# Fitting a minibinder to ArdA

A tyrosine on one of ArdA's helices offers a binder both an aromatic ring to lean on and a hydroxyl to hydrogen-bond with. Nearby lie a short loop and strands carrying acidic side chains. This ArdA is an antirestriction protein from Bacteroidaceae, and our starting point is a helical, 93-residue minibinder.

Target sequence: MEAKVLSEAKVYVGTYGKYNNGSLSGAWLDLSDYSDKEEFYEACRELHKDEEDAEYMFQDWENVPEGLIGESWISENFFTLRDAVEDLDDTEQEAFFVWCNYKSHD

Starting binder: QSVEEKRKKVIRLIRRAKHIDPNDSEEIKEFLQELIRLHQQALNALREFERKNPDSRYYRYDPEYRLLRYLARLIQELWEKFERYEEELEKRQ

Co-folded model of the target and the binder:
């Protein structure tokens, strides 16, 4: 179910500074813990508070739809999509999922 | 070629990790350095796929791309594991 998948979305957050100094230090952050992009980046700042101006590096992720995340960015549209899908019943979610597969297959 | 080579690389990495002595700090540090080099190679290859084909619908289904994603994740998990071993050894000093 698409809503269950989105609720399990997570991102491994490191920094380019640590990476360039031979460290993969970071952590998985569950996107379900954050209401929006701002809250997510605040969690990133707390995770890497040892760096004053960290440049975050999203080294891996799970259950984030294609095109909503990259190595150095995440779209506010992930949070909007998550909220919208959570408002749909199971039938509506299945229809939405079919349409998403049709579009991405193109 | 590339898919089979990536599978062999994954298997060799898992075998290498099993034979690292968790009480040998020098061996752990060497392995951590190797893991970073391998991770850089994997990410560079992923960026190359993404640059050559900005439409993610093409590269997300590529078997080589999927194996590189898996390899990068495996490397990260191994790095964390062996970094914890190194931290435990430092506590005993």

That tyrosine is the target's Y19. All mutations are in the binder. Every structure and outcome here is a computer prediction, with no binding measured.

## 1. R73Y+W79E

In binder helix 4, R73 forms salt bridges with target D60 and E62, while W79 covers the target's S23–S25 loop. Compared with the start, this variant gives looser predicted binding. No reliable pose emerges; losing either the charge pairing or the broad ring could be responsible.

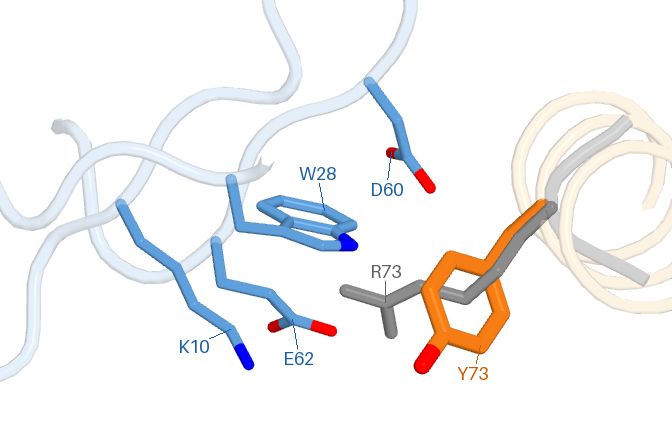
R73Y (old side chain gray, new orange) overlaid on the earlier pose, near target W28, D60 and E62 (blue). Throughout, dashed lines are the polar contacts of just the one model drawn; the text follows the consensus of the predictions, so the two can differ.

## 2. R47Y+R60M

The binder's R47, in helix 2, pairs with target E71, and its R60 grazes target E66. After these mutations, predicted affinity is lower and placement is uncertain. Tyrosine cannot replace the salt bridge, a plausible cause.

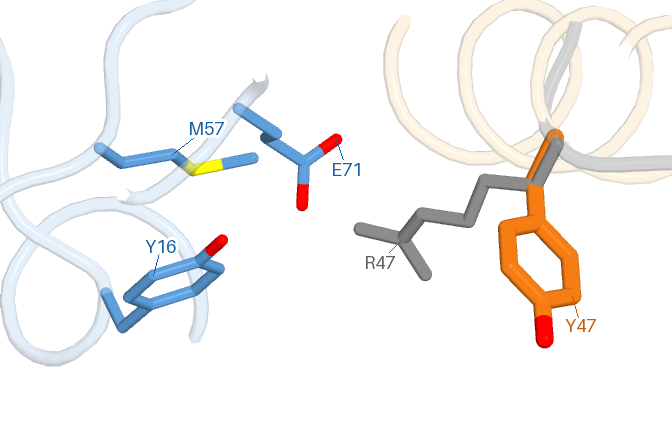
R47Y overlaid on the earlier pose, near target Y16, M57 and E71.

## 3. L43E+Y61H+E80V

Binder L43 rests on target Y19, binder Y61 has no steady partner, and binder E80 hydrogen-bonds to target Y12. Together, the mutations hurt modelled binding. No convincing pose remains, though an acid at 43 may sit poorly near target E71.

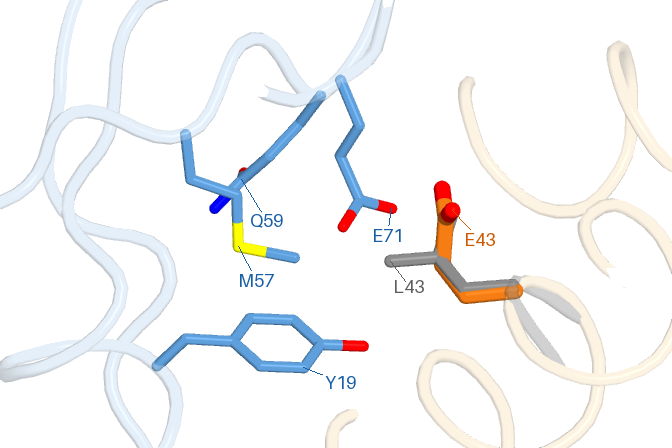
L43E overlaid on the earlier pose, among target Y19, M57, Q59 and E71.

## 4. S56R+R60K+I75L

Binder S56 packs against target E66, while binder R60 and I75 only brush target E66 and L24, respectively. This combination produces looser predicted binding than the start. With no dependable pose, the cause is unclear.

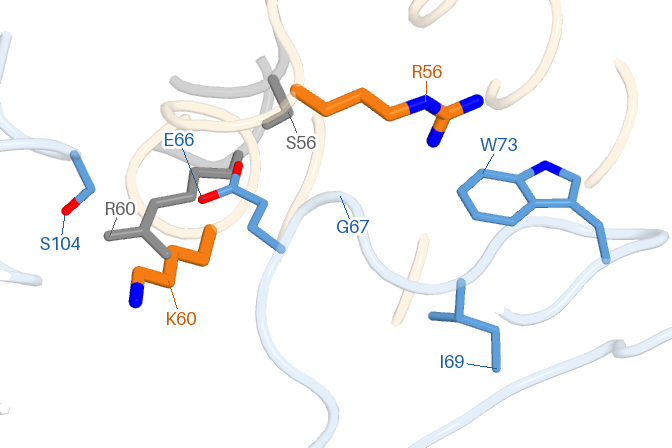
S56R and R60K overlaid on the earlier pose, near target E66, G67 and S104.

## 5. L43G+S56A+Q76R

Binder L43, S56 and Q76 lie against target Y19, E66 and Y12, respectively. After these mutations, computed affinity drops, and the binder finds no settled position. Glycine removes a packing side chain and tends to destabilize helices, making L43G a suspect.

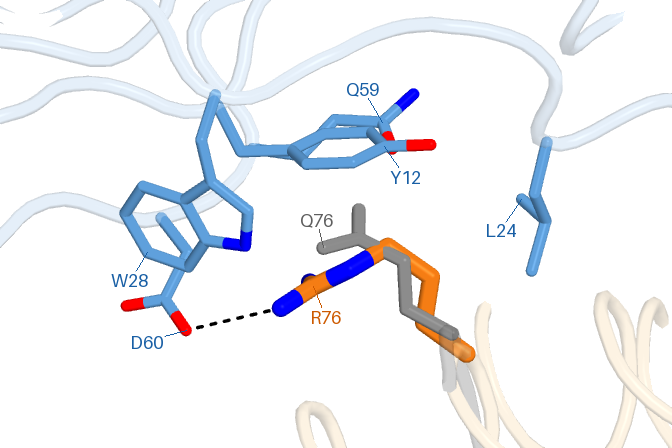
Q76R near target Y12, L24 and D60.

## 6. H39Y+R57E

Binder H39 hydrogen-bonds to target Y19 and packs against it and L24; binder R57 has no lasting contact. The pair hurts predicted binding and leaves the pose unresolved. Tyrosine may be too large here, or the added acid may repel this acidic target.

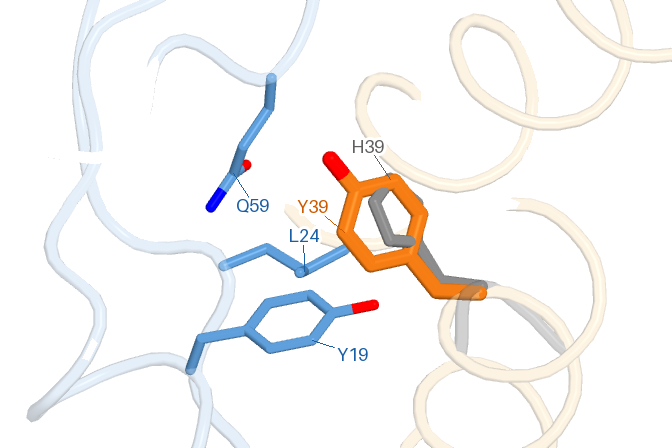
H39Y overlaid on the earlier pose, beside target Y19, L24 and Q59.

## 7. R69H

Binder R69 forms a salt bridge with target D60 and a hydrogen bond to the backbone of target W61. Against the starting design, R69H gives looser modelled binding and no trustworthy pose. Histidine is shorter and mostly neutral, so arginine's reach and charge probably matter.

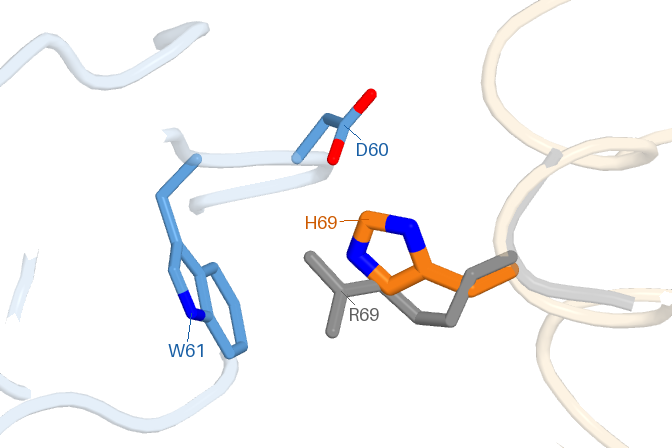
R69H overlaid on the earlier pose, beside target D60 and W61.

## 8. I36V+E80D

Binder I36 sits on the target's G22–L24 loop, and binder E80 hydrogen-bonds to target Y12. With both shortened, predicted affinity is higher, making this the best design so far. V36 keeps target G22 and L24 but leaves S23, and D80 has no steady partner. These losses don't explain the gain, but the Y12 hydrogen bond appears dispensable.

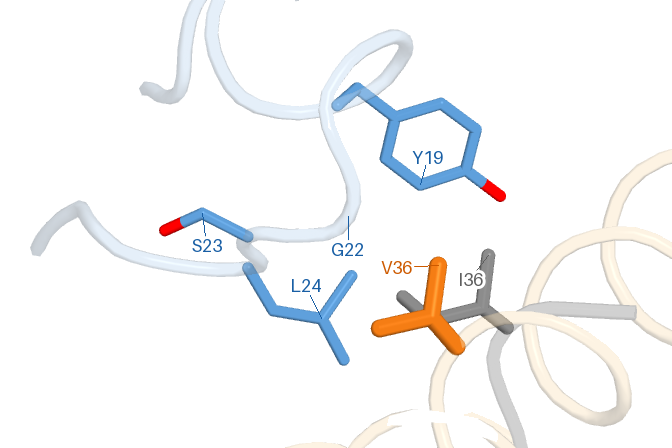
I36V beside target G22, S23 and L24.

## 9. E50H+Q76R

Binder E50 has no regular partner, and binder Q76 packs on target Y12. These mutations help predicted binding and are kept. H50 stays unengaged, while R76 touches target Y12 and L24; binder S56 loses a hydrogen bond to target E66. Longer reach and a more positive charge may both contribute. Q76R also appeared in variant 5, whose loss may therefore reflect its companions.

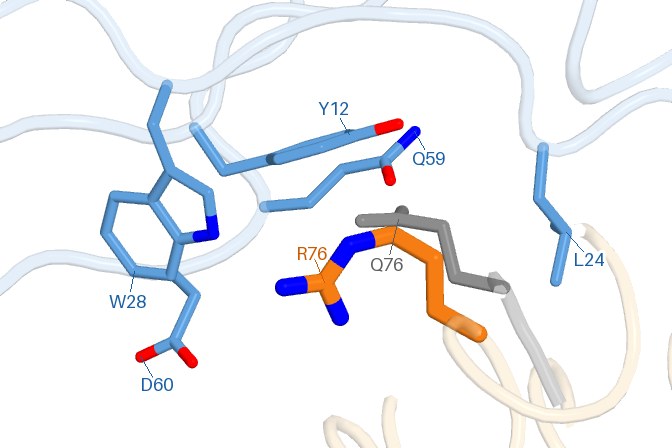
Q76R among target Y12, L24, W28 and D60.

## 10. Q40R

Binder Q40 packs on target Y19 and shares a backbone hydrogen bond with it. Compared with the best design so far, Q40R produces tighter predicted binding and carries forward. Arginine retains both interactions. Elsewhere, binder Y65 gains a hydrogen bond to target E66 as binder Y59 loses one, and binder R69 settles against target W61. The benefit may come from added charge or a subtle repositioning.

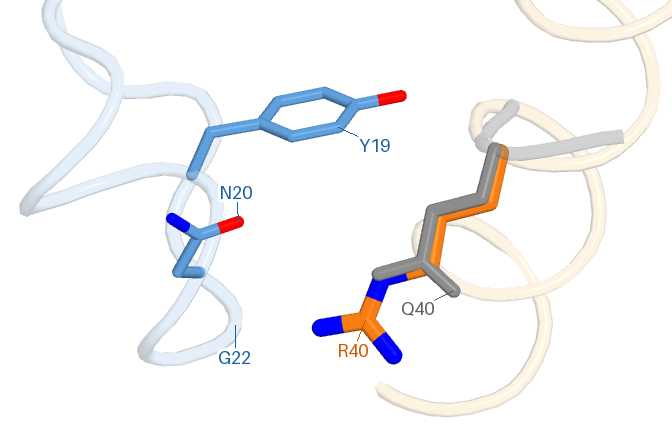
Q40R beside target Y19, N20 and G22.

## 11. R47K+R57Q+R69S

Binder R47 pairs with target E71, and binder R57 skims target S104 and H105. Binder R69 now bridges target D60 and E66 while holding W61. After these mutations, predicted affinity is far lower. K47 preserves its salt bridge and Q57 packs on target S104, but S69 holds nothing, and binder Y65 releases target E66. Given variant 7, losing R69 is the likeliest cause.

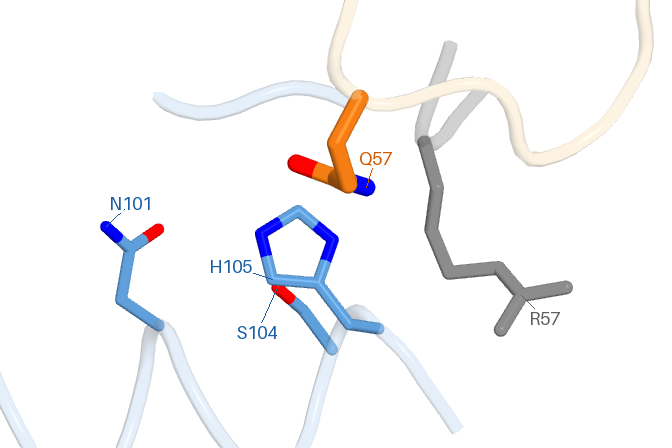
R57Q near target N101, S104 and H105.

## 12. S56M+R69W+R76M

Binder S56 touches target E66, while binder R69 and R76 both form salt bridges with target D60. The substitutions hurt modelled binding severely, leaving no credible pose. Hydrophobic side chains presumably cannot satisfy these acids, though the blame can't be divided.

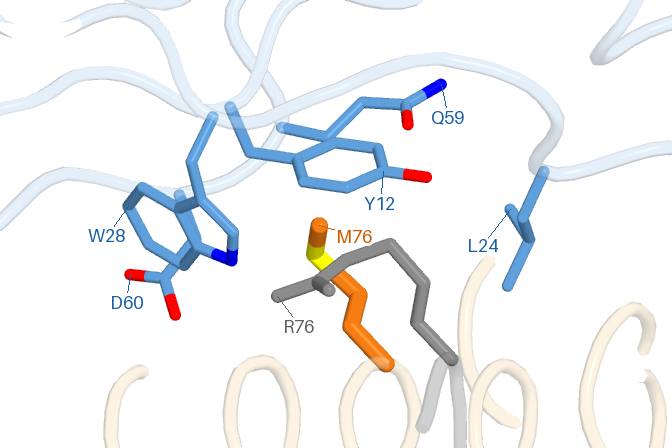
R76M near target Y12, L24 and D60.

## 13. R57H

Binder R57, in helix 3, only grazes target S104 and H105. R57H gives looser predicted binding than the best design so far. Histidine packs on target S104, yet binder L43 loses target E71, and binder S56 and Y65 lose interactions with target E66. Despite new hydrogen bonds from binder R40 and Y59, the shifted fit or reduced charge may cost more.

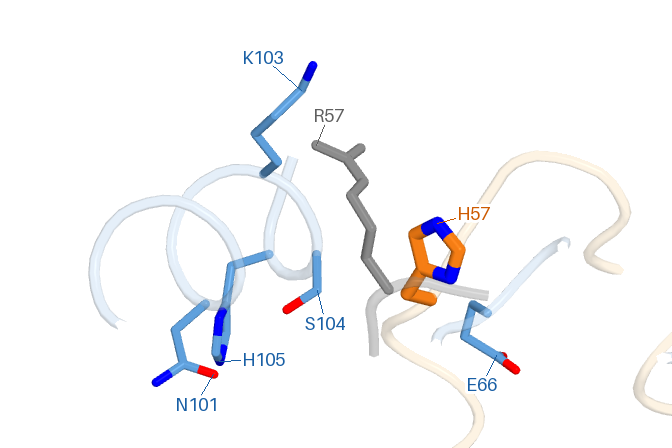
R57H near target E66, S104 and H105.

## 14. L43M+R60G+K81M

Binder L43 now packs on target Y19, M57 and E71. Binder R60 makes only glancing contact, and binder K81 nothing steady. After these mutations, computed affinity rises, giving a new best design so far. M43 keeps target M57 and E71 but leaves Y19, while G60 and M81 stay unengaged. Binder H39 gains packing on target Q59, and binder R73 on target W28. Flexible methionine might let the helices settle, but its effect isn't isolated.

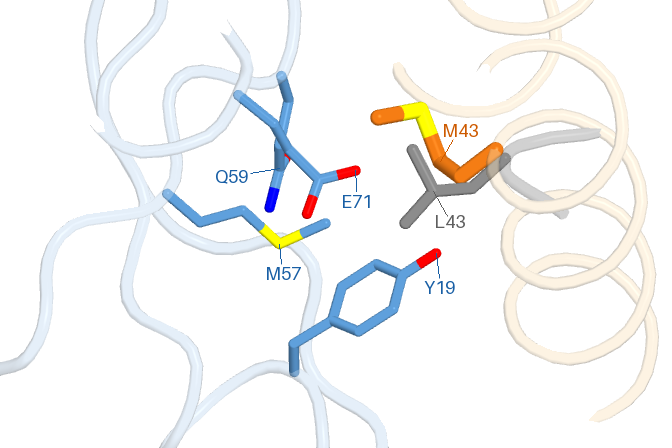
L43M among target Y19, M57, Q59 and E71.

## 15. D21N+F31L

Neither binder D21, in a loop, nor binder F31, in helix 2, steadily touches ArdA. Changing them hurts predicted binding greatly. The replacements make no lasting contact either, and binder S56 slips off target E66. Contacts hardly explain so large a drop; the binder's own fold may be disturbed.

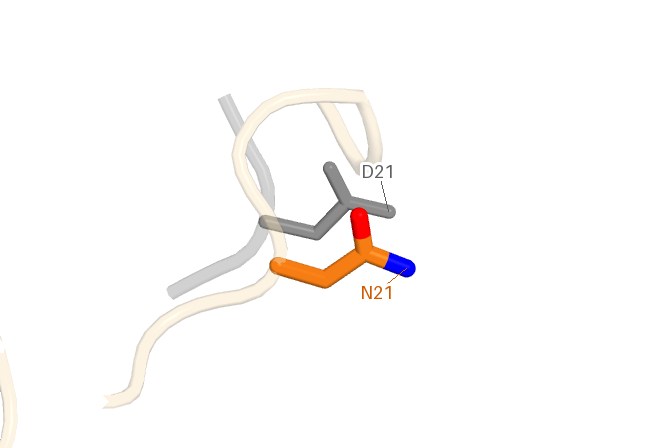
D21N, with no target residue close enough to draw.

## 16. S56D+R57P

Binder S56 packs on target E66, and binder R57 now hydrogen-bonds to the backbone of target S104. Relative to the best design so far, this pair produces looser modelled binding. D56 disengages, P57 merely brushes target H105, and binder Y65 stops packing on target E66. Repulsion between acids and proline's rigid backbone are both possible causes.

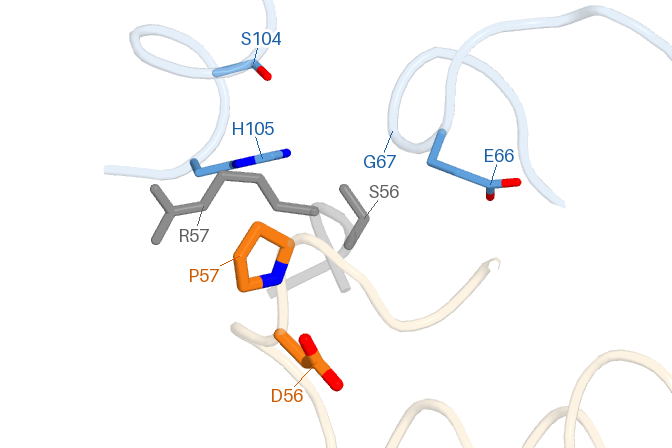
S56D and R57P near target E66, G67, S104 and H105.

## 17. R57P

Here binder R57, which packs on and hydrogen-bonds to target S104, changes alone. Predicted affinity is lower. P57 only grazes target K103, and binder S56 leaves target E66. Proline is thus costly without S56D; like histidine, it lacks arginine's length and steady charge, which may be the common problem.

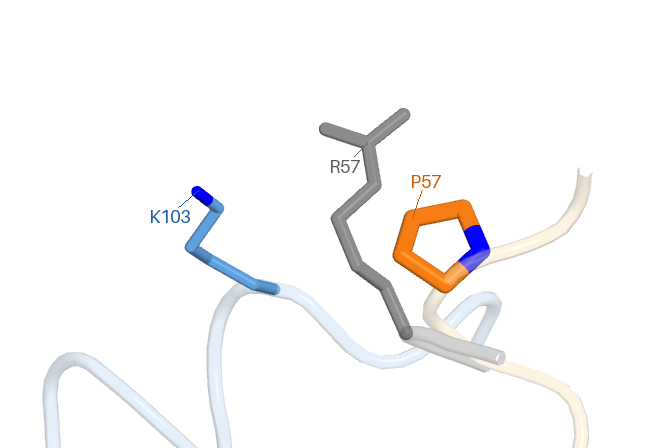
R57P near target K103, with the old binder overlaid on the new pose.

## What ArdA wants from a binder

Variant 14 is the best overall, carrying I36V+Q40R+L43M+E50H+R60G+Q76R+E80D+K81M. Its predicted binding is far better than the start's, with a confidently modelled interface.

Final binder: QSVEEKRKKVIRLIRRAKHIDPNDSEEIKEFLQELVRLHRQAMNALREFHRKNPDSRYYGYDPEYRLLRYLARLIRELWDMFERYEEELEKRQ

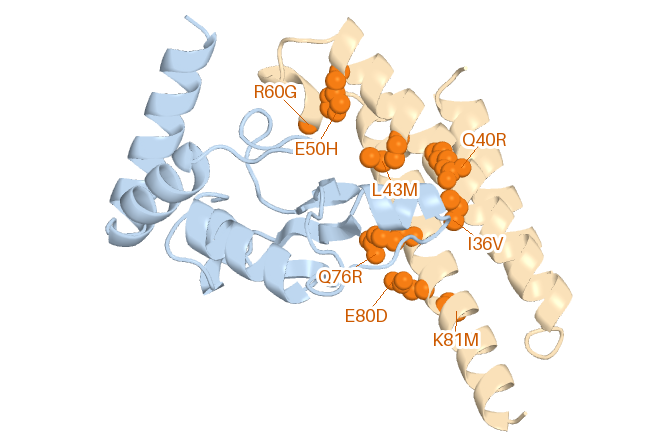
The final complex, with ArdA pale blue, the binder pale orange and changed side chains as orange spheres.

The predictions favor long, positive side chains facing ArdA's acids. Binder R69, R73 and R76 converge on target D60, with R69 also reaching E66 and R73 reaching E62. Binder R47 pairs with target E71. Single mutations support arginine at binder positions 40, 57 and 69; the other preferences rest on combined changes and modelled contacts.

Around those charges, the models favor close packing: binder H39 and R40 on target Y19, compact V36 and aromatic W79 on the target's G22–S25 loop, and hydrophobic M43 on target M57. Small S56 and aromatic Y59 and Y65 on the binder gather around target E66.

The predictions argue against neutralizing R69, putting histidine or proline at 57, and, more tentatively, adding acids at 43, 56 or 79. They also urge care with binder D21 and F31, which may support the interface without touching it.